Reading a minibinder's interface with a Bacteroidales nucleotidyltransferase domain

The target is a nucleotidyltransferase domain-containing protein from Bacteroidales, and the binder is a helical miniprotein of 88 residues.

Target sequence: MNNNHYCKTNTMKPQKNEQFLKQIKDTVTKTDPSAKIYLFGSRARGDAREDSDWDFLILDRHSKIPLEIQRKYRYPLYEIEWETGQVISTVIVSESKWEDPVFQVTPFFENIKKEGIIL

Starting binder: PSKKEIIEKAIKEIGEALEKLVEENKNLSDEEILEKIKKVIKEYLDELAKKVELSEDDKDYVMRRVLQLKHKYLSIYKKRKAEEEAKQ

Backbone model:
């Protein structure tokens, strides 16, 4: 008996999801062209519900990421969240932290390497 | 009252207004209720801005709180609508 859920994902079904992800990518890149962005969580795994958050990792080139830099990413994303009714959650990590061998053995890093989708 | 108290009161009033809004509107499309929610929030935020000067930290805090409220009441509306359609 085929289960309706065992072969399916609902993360990229409609063209709206592609347009949404392109909008996210363009917005983050506009804030800093060197930034890297990954989709992770249930939307990346393919087991998201319609009301699931959109979880993004942003890698920023600065070694320290004070609130001022965080707001430069978050404020334009708030506008998207406001317009679309989607919930956007971000984790912002410096590239130097991302490249640190100690960080690279964390469960978070392993999850991104396993299921993350670079945009 | 302090700036913090004025901000928290505005957020509370937004929540109460949104609760009433979704209780009073049952046959709107998801897009229509979203636009009404946004209008209510904007009206309260415009009034808040007349009462206090918001720092960048205040604006970040307020926006995050109102986005949470927007999501909460949009979700409540959609769930109630889906439940009503299932009964029919």
């Amino acid at each position: 008996m085929n289960n309706n859920h065992y072969c399916k994902t609902n993360t990229m079904k409609p063209q709206k999801n592609e347009q949404f992800l392109k909008q996210i990518k363009d917005t983050v890149t506009k804030t800093d062209p060197s930034a890297k962005i990954y989709l992770f969580g249930s939307r990346a795994r393919g087991d998201a519900r319609e009301d699931s958050d959109w979880d993004f990792l942003i890698l920023d080139r600065h070694s320290k990421i004070p609130l001022e830099i965080q707001r430069k990413y978050r404020y334009p994303l708030y506008e998207i969240e406001w317009e679309t009714g989607q919930v956007i959650s971000t984790v912002i990590v410096s590239e130097s932290k991302w490249e640190d061998p100690v960080f690279q053995v964390t469960p978070f890093f392993e999850n991104i390497k396993k299921e993350g989708i670079i945009l | 009252p302090s700036k913090k108290e004025i901000i928290e009161k505005a957020i509370k009033e937004i929540g109460e207004a949104l609760e009433k809004l979704v209780e009073e509107n049952k046959n709107l499309s998801d897009e229509e209720i979203l636009e009404k929610i946004k209008k209510v929030i904007k009206e309260y935020l415009d009034e808040l801005a007349k009462k206090v000067e918001l720092s960048e930290d205040d604006k970040d805090y307020v926006m995050r709180r109102v986005l949470q409220l927007k999501h909460k009441y949009l979700s409540i509306y959609k769930k109630r609508k889906a439940e009503e359609e299932a009964k029919q």

The site centres on a target helix bearing Arg71, Tyr75, Tyr78, Glu81, Trp82, Glu83 and Thr84, with Gly85 and Asp51 in loops and Val87 on a strand. Every structure and outcome here is computed rather than measured. Each mutant carries substitutions in the binder and is compared with the reference, the best design so far, which changes only when a mutant beats it.

1. Q: Lys38 in helix 2 rests against target Trp82 and forms a salt bridge with Glu83, while Asp57 in helix 3 pairs with target Arg71. Is K38W with D57L affinity-enhancing, affinity-reducing or affinity-neutral? A: Strongly affinity-reducing, by prediction. The mutant cannot be placed reliably, perhaps because neither replacement can form a salt bridge.

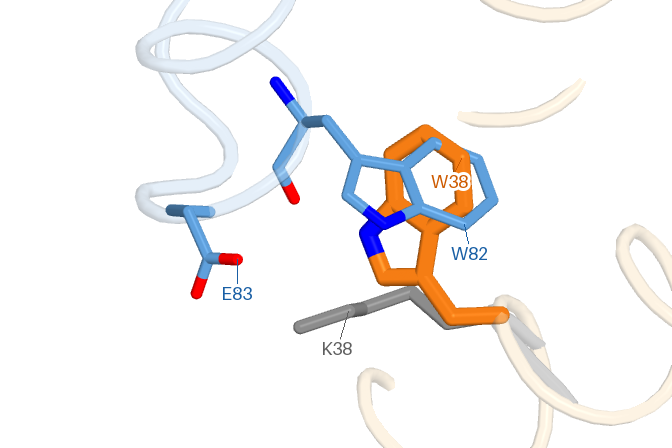
K38W laid onto the reference pose near target Trp82 and Glu83, with the old side chain gray, the new one orange and target residues blue. Each close-up shows one of several predicted models, with close polar atoms joined by dashes; some don't hold up in repeat predictions, and the text doesn't count them.

2. Q: In helix 3, Leu67 nestles against target Tyr78, Glu81 and Trp82, and Lys70 touches Trp82 and hydrogen-bonds to the Glu81 backbone. Does L67V with K70S improve affinity? A: No, predicted affinity drops sharply. No dependable binding position emerges; both shorter side chains may leave the aromatic patch poorly covered.

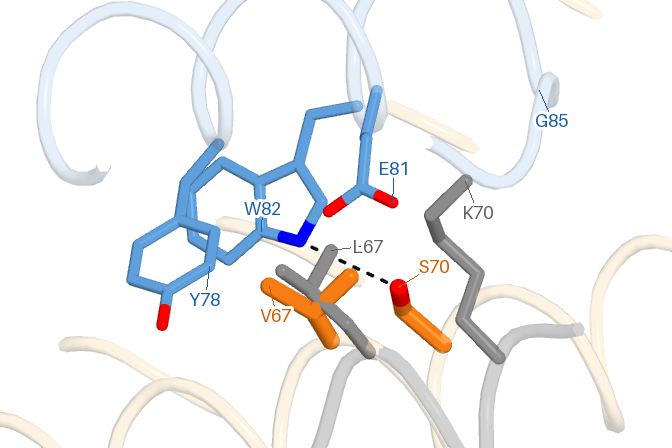
L67V and K70S with target Tyr78, Glu81, Trp82 and Gly85.

3. Q: Does L67I alone, at that same contact with target Tyr78, Glu81 and Trp82, outperform the reference? A: No, it is predicted to underperform badly, and its placement is uncertain. Isoleucine matches leucine in size but branches nearer the backbone, so shape probably matters beyond hydrophobicity.

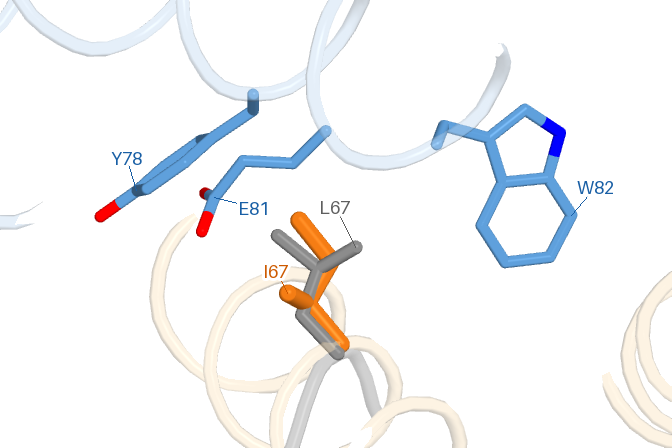
L67I with target Tyr78, Glu81 and Trp82.

4. Q: Asp60 in helix 3 lies against target Tyr75, makes a backbone hydrogen bond with it, and hydrogen-bonds to Tyr78. How would you categorise D60S? A: Affinity-reducing in the model. Ser60 still touches Tyr75 but loses the hydrogen bonds, plausibly a poor substitute for a carboxylate accepting from the Tyr78 hydroxyl.

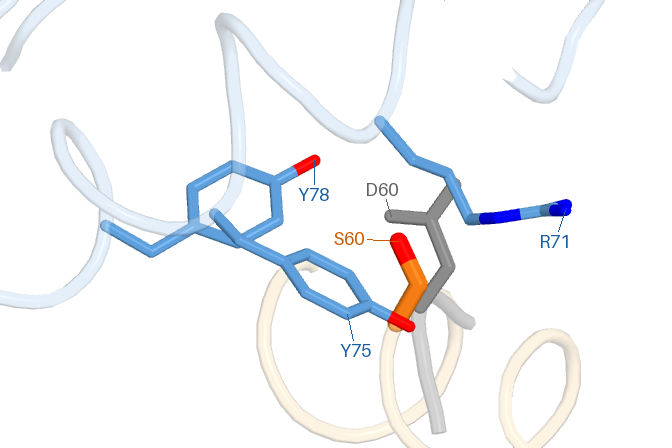
D60S with target Arg71, Tyr75 and Tyr78.

5. Q: Met63 in helix 3 leans on target Tyr78, and Lys70 meets target Glu81 and Trp82. Could you tell me whether M63Y with K70Y improves affinity? A: No, computed affinity falls steeply. The complex is not reliably modelled; rigid rings may fit poorly where flexible chains lay.

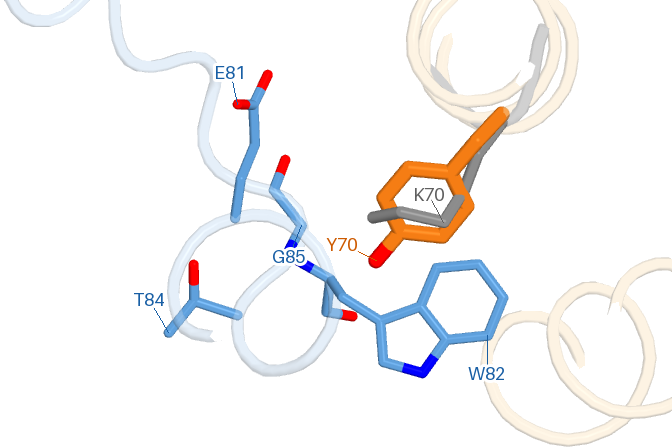
K70Y laid onto the reference pose near target Glu81, Trp82, Thr84 and Gly85.

6. Q: Asp57 pairs with target Arg71, and Leu67 sits by target Tyr78, Glu81 and Trp82. Is it correct that D57P with L67F outperforms the reference? A: Incorrect; it is predicted to do far worse, with no trustworthy placement. Proline removes a charge and can strain a helix, while phenylalanine may crowd the aromatic patch.

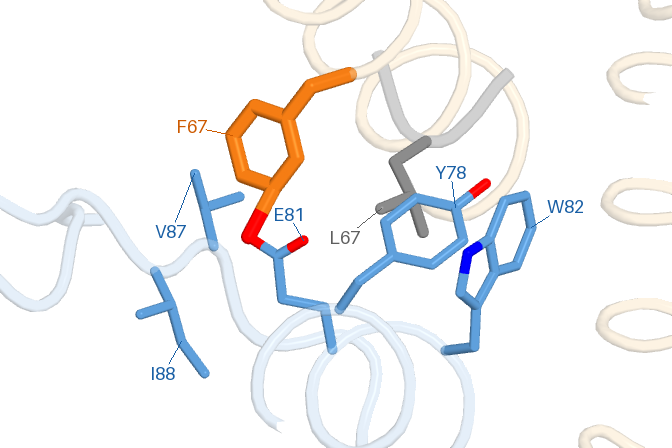
L67F with target Tyr78, Glu81, Trp82, Val87 and Ile88.

7. Q: Asp57 has its salt bridge to target Arg71, and Leu74 in helix 3 grazes target Gly85. How would you classify D57P with L74I? A: Predicted to be affinity-reducing. Pro57 only brushes Arg71, and Ile74 makes no lasting contact. The lost bridge is a plausible cause, though neither substitution is isolated.

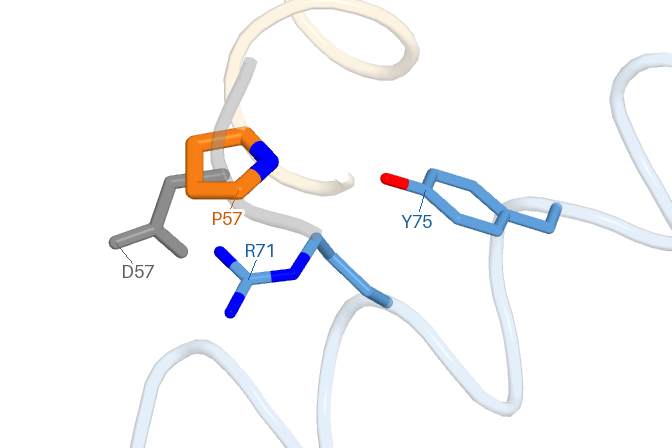
D57P with target Arg71 and Tyr75.

8. Q: Does D60Q, replacing the aspartate bonded to target Tyr75 and Tyr78, improve affinity? A: No, modelled affinity drops. Gln60 still touches Tyr75, but its hydrogen bonds vanish, as does the backbone bond between binder Glu56 and Tyr75. Polarity alone seems insufficient.

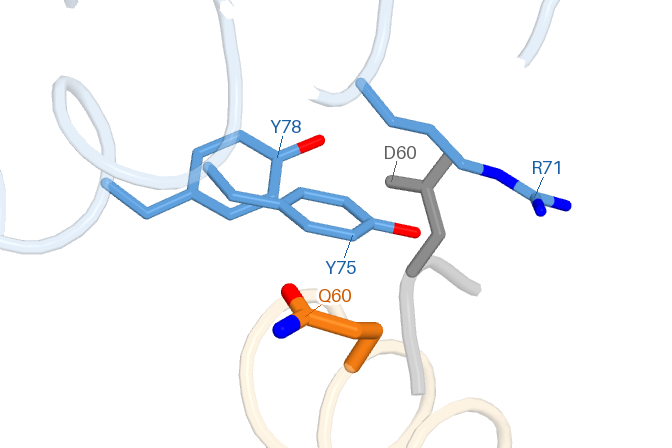
D60Q with target Arg71, Tyr75 and Tyr78.

9. Q: Leu34 in helix 2 skims target Glu83, Thr84 and Gly85, while Leu54 in a loop has no stable target contact. Does L34F with L54Y outperform the reference? A: Yes, it is predicted to, and it becomes the reference. Phe34 settles against all three residues, whereas Tyr54 makes no persistent contact. The larger ring at 34 probably covers the helix end better, but the substitutions are not tested separately.

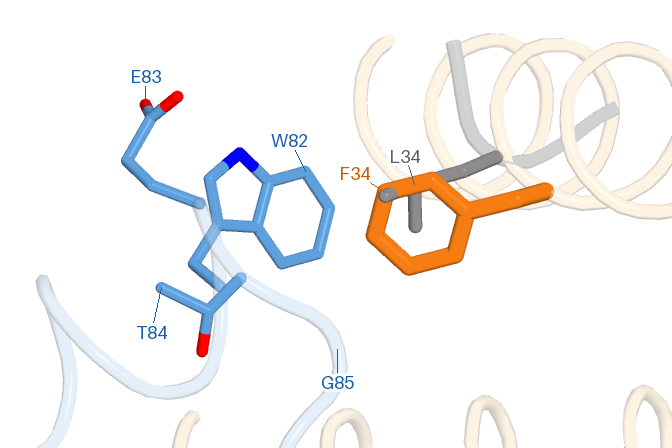
L34F with target Trp82, Glu83, Thr84 and Gly85.

10. Q: Lys38 lies along target Trp82, and His71 in helix 3 touches target Val87. Which category fits K38I with H71Y? A: Strongly affinity-reducing, as computed, and the binding arrangement is unresolved. Isoleucine lacks lysine's reach and tyrosine is bulkier than histidine; either could be responsible.

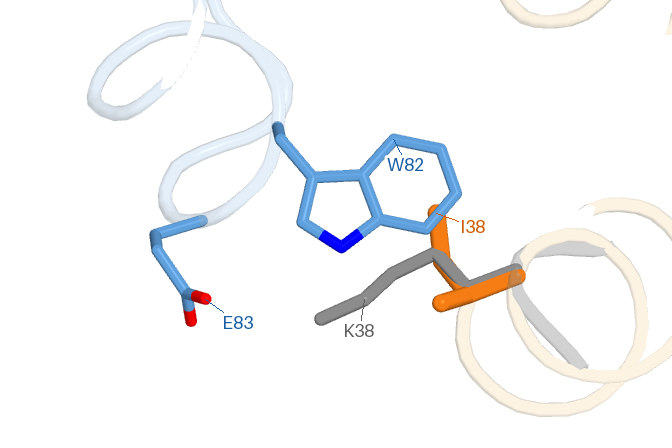
K38I laid onto the reference pose near target Trp82 and Glu83.

11. Q: Asp60 contacts target Tyr75 and hydrogen-bonds to Tyr78. Does D60I raise affinity? A: No, predicted affinity drops. Ile60 rests against target Arg71 instead, and binder Glu56 loses its backbone bond to Tyr75. Like serine and glutamine, isoleucine forfeits the Tyr78 bond, suggesting that this bond matters.

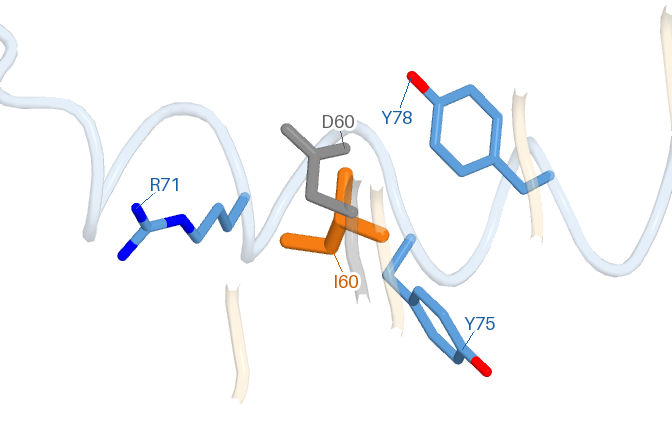
D60I with target Arg71, Tyr75 and Tyr78.

12. Q: Ile41 in helix 2 meets target Trp82, and His71 meets target Val87. Is it correct that I41L with H71F outperforms the reference? A: Incorrect; it underperforms by a wide predicted margin. Both contacts survive, Phe71 also reaches target Asp51, and binder Leu45 and Lys70 gain interactions with Trp82. These added contacts do not explain the decline.

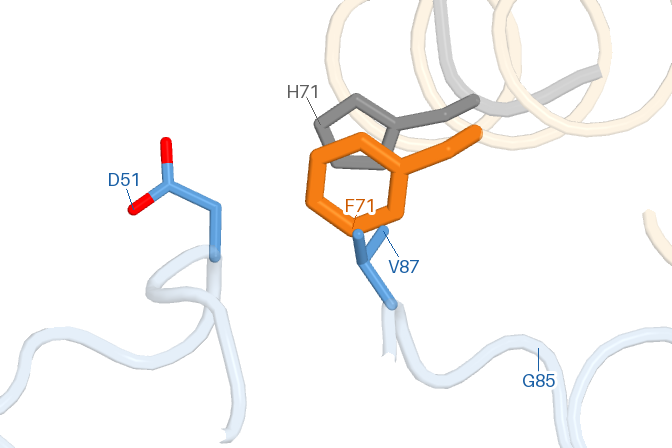
H71F with target Asp51, Gly85 and Val87.

13. Q: Arg64 in helix 3 lies against target Tyr78. How would you categorise R64M? A: Strongly affinity-reducing in the prediction. Met64 keeps no consistent target contact, suggesting that arginine's length or positive charge suits the tyrosine ring.

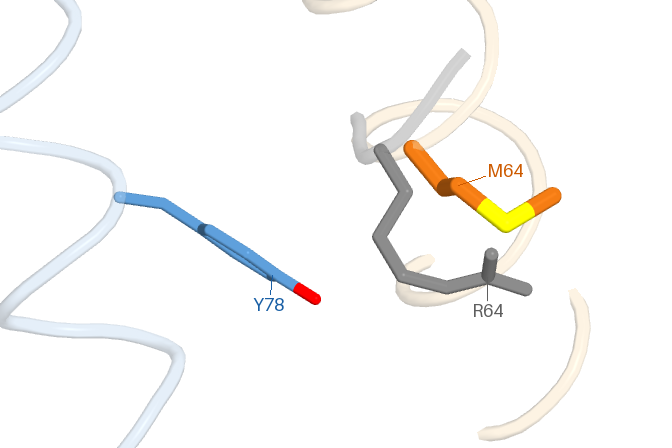
R64M with target Tyr78.

14. Q: Lys70 touches target Trp82 and hydrogen-bonds to the Glu81 backbone. Does K70Q improve affinity? A: Yes, predicted affinity improves, and this mutant becomes the reference. Gln70 only grazes target Glu81, Trp82 and Gly85. Elsewhere, binder Asp60 gains a salt bridge to target Arg71, while binder Glu56 loses contact with that arginine. The benefit may come from how the helix settles, since the local contacts do not account for it.

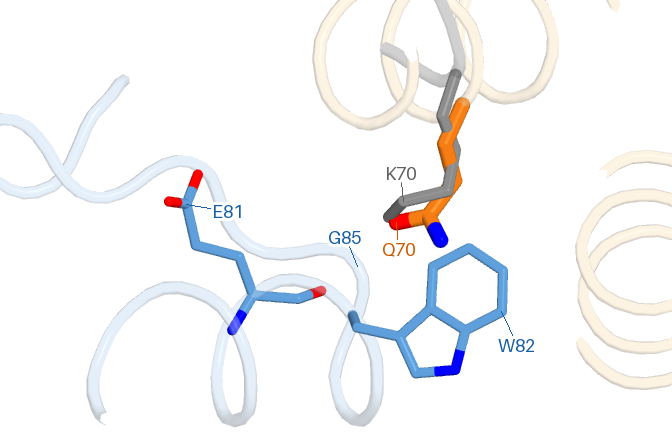
K70Q with target Glu81, Trp82 and Gly85.

15. Q: With Gln70 lightly touching target Glu81, Trp82 and Gly85, does Q70V outperform the reference? A: No, it is expected to underperform. Val70 presses against Trp82, and binder Lys38 gains a bond to the Trp82 backbone. However, binder Glu56 loses a hydrogen bond to target Tyr75 and the Asp60 bridge to target Arg71 disappears, which may outweigh those gains.

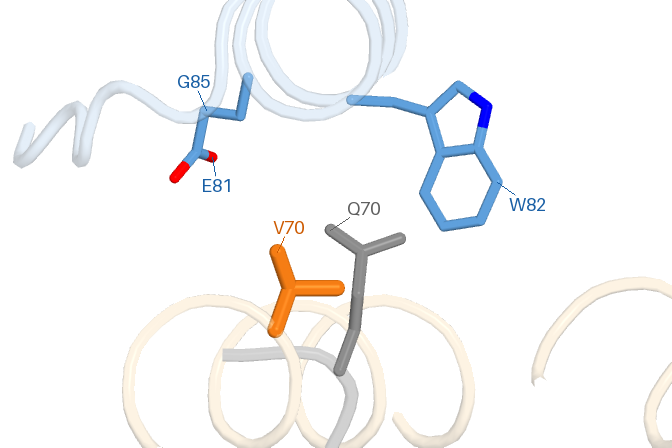
Q70V with target Glu81, Trp82 and Gly85.

16. Q: Phe34 covers target Glu83, Thr84 and Gly85. Is F34Y affinity-enhancing, affinity-reducing or affinity-neutral? A: Strongly affinity-reducing, by computation. Tyr34 keeps those contacts and adds hydrogen bonds to the backbone of target Trp82, Glu83 and Gly85, yet binder Asp60 loses its bridge to target Arg71. Accommodating the hydroxyl may shift the binder.

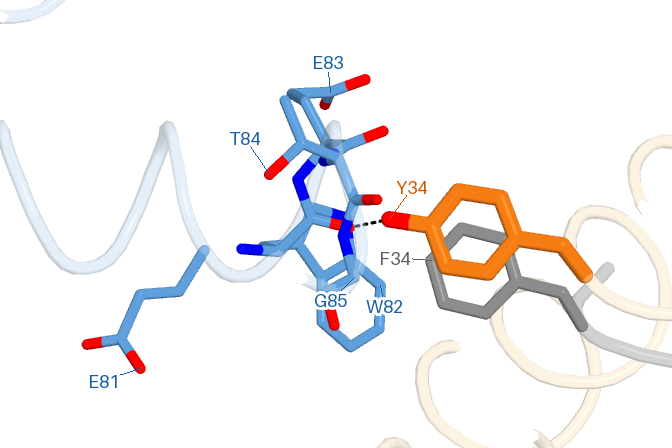
F34Y with target Glu81, Trp82, Glu83, Thr84 and Gly85.

17. Q: Asp60 engages target Arg71, Tyr75 and Tyr78, and Leu67 fits against target Tyr78, Glu81 and Trp82. Does D60W with L67W improve affinity? A: No, modelled affinity plunges, and no credible placement is found. The indoles are probably too bulky, and the carboxylate is gone as well.

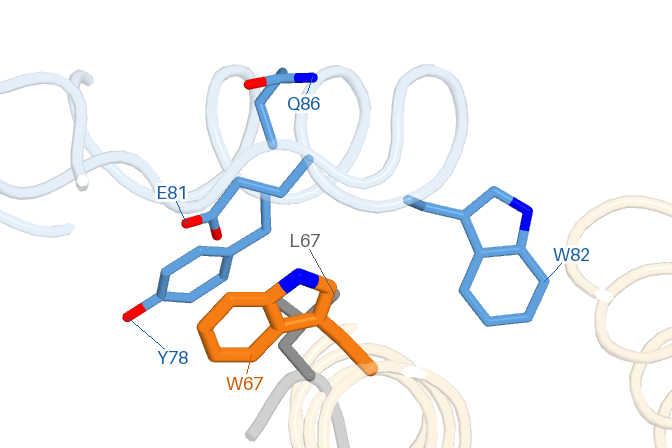
L67W with target Tyr78, Glu81, Trp82 and Gln86.

18. Q: Lys59 in helix 3 brushes target Tyr75, and Gln70 brushes target Glu81, Trp82 and Gly85. Is it correct that K59I with Q70S outperforms the reference? A: Incorrect; it is predicted to fare far worse, and its position on the target is uncertain. Such light original contacts offer little explanation.

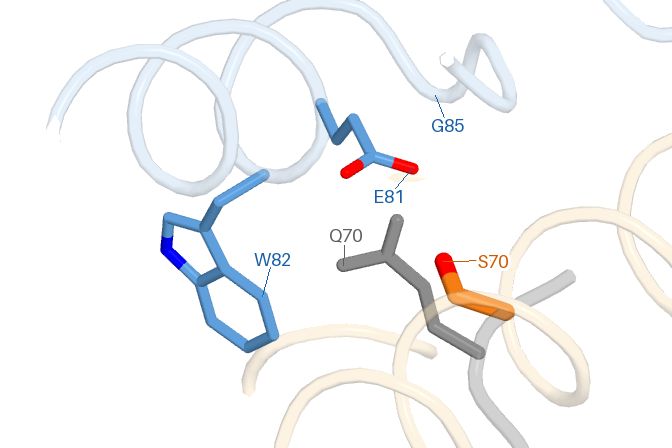
Q70S with target Glu81, Trp82 and Gly85.

19. Q: Glu56 in helix 3 hydrogen-bonds to target Tyr75 through both backbone and side chain. How would you categorise E56R? A: Strongly affinity-reducing, as predicted. Arg56 keeps only the backbone bond, and binder Asp60 gains contact with target Tyr78 but loses its bridge to Arg71. A positive charge near that arginine likely disturbs the acidic network.

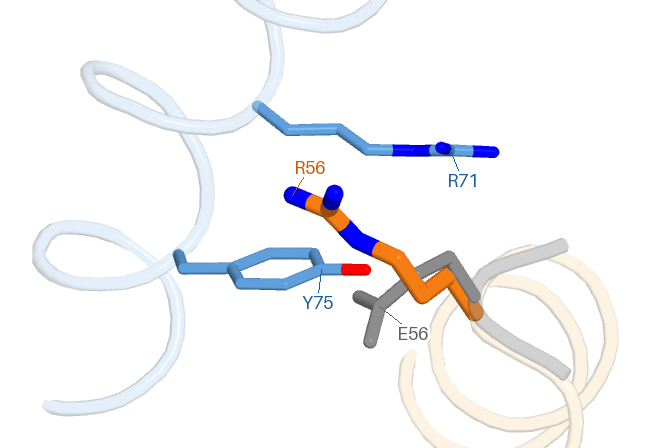
E56R with target Arg71 and Tyr75.

The best design is mutant 14, carrying L34F, L54Y and K70Q. It is predicted to bind far better than the start, with a confidently modelled interface.

Final binder: PSKKEIIEKAIKEIGEALEKLVEENKNLSDEEIFEKIKKVIKEYLDELAKKVEYSEDDKDYVMRRVLQLQHKYLSIYKKRKAEEEAKQ

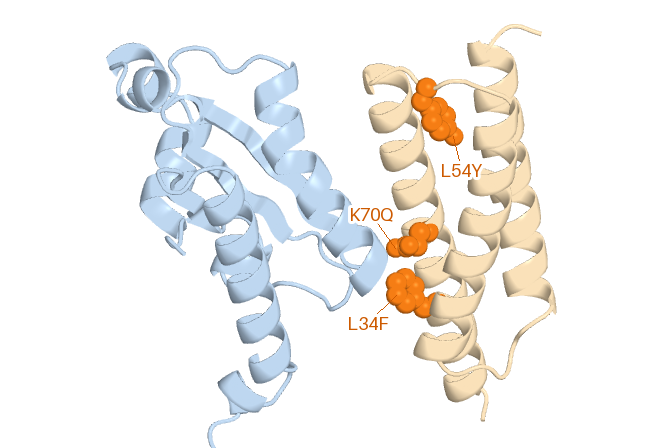
The final complex, with the target pale blue, the binder pale orange and side chains that differ from the start as orange spheres.

The predictions favor a binder with acidic side chains facing target Arg71, Tyr75 and Tyr78, supplied by Glu56, Asp57 and Asp60. They favor covering target Tyr78 and Trp82 with well-fitted side chains: Leu67 at the centre, Arg64 and Met63 along the tyrosine, and Ile41 and Lys38 along the tryptophan, the lysine also pairing with target Glu83. At the far end, they prefer phenylalanine over tyrosine at binder position 34 and glutamine over lysine or valine at 70, with His71 retained against target Val87.

They disfavor reversing the charge at 56, replacing Asp60, trading Arg64 for methionine, or swapping Leu67 even for isoleucine. Bulky aromatics along helix 3 also fare badly, though only tested in pairs. Extra local contacts are no guarantee of better predicted binding, especially when the polar network around target Arg71 and Tyr75 weakens.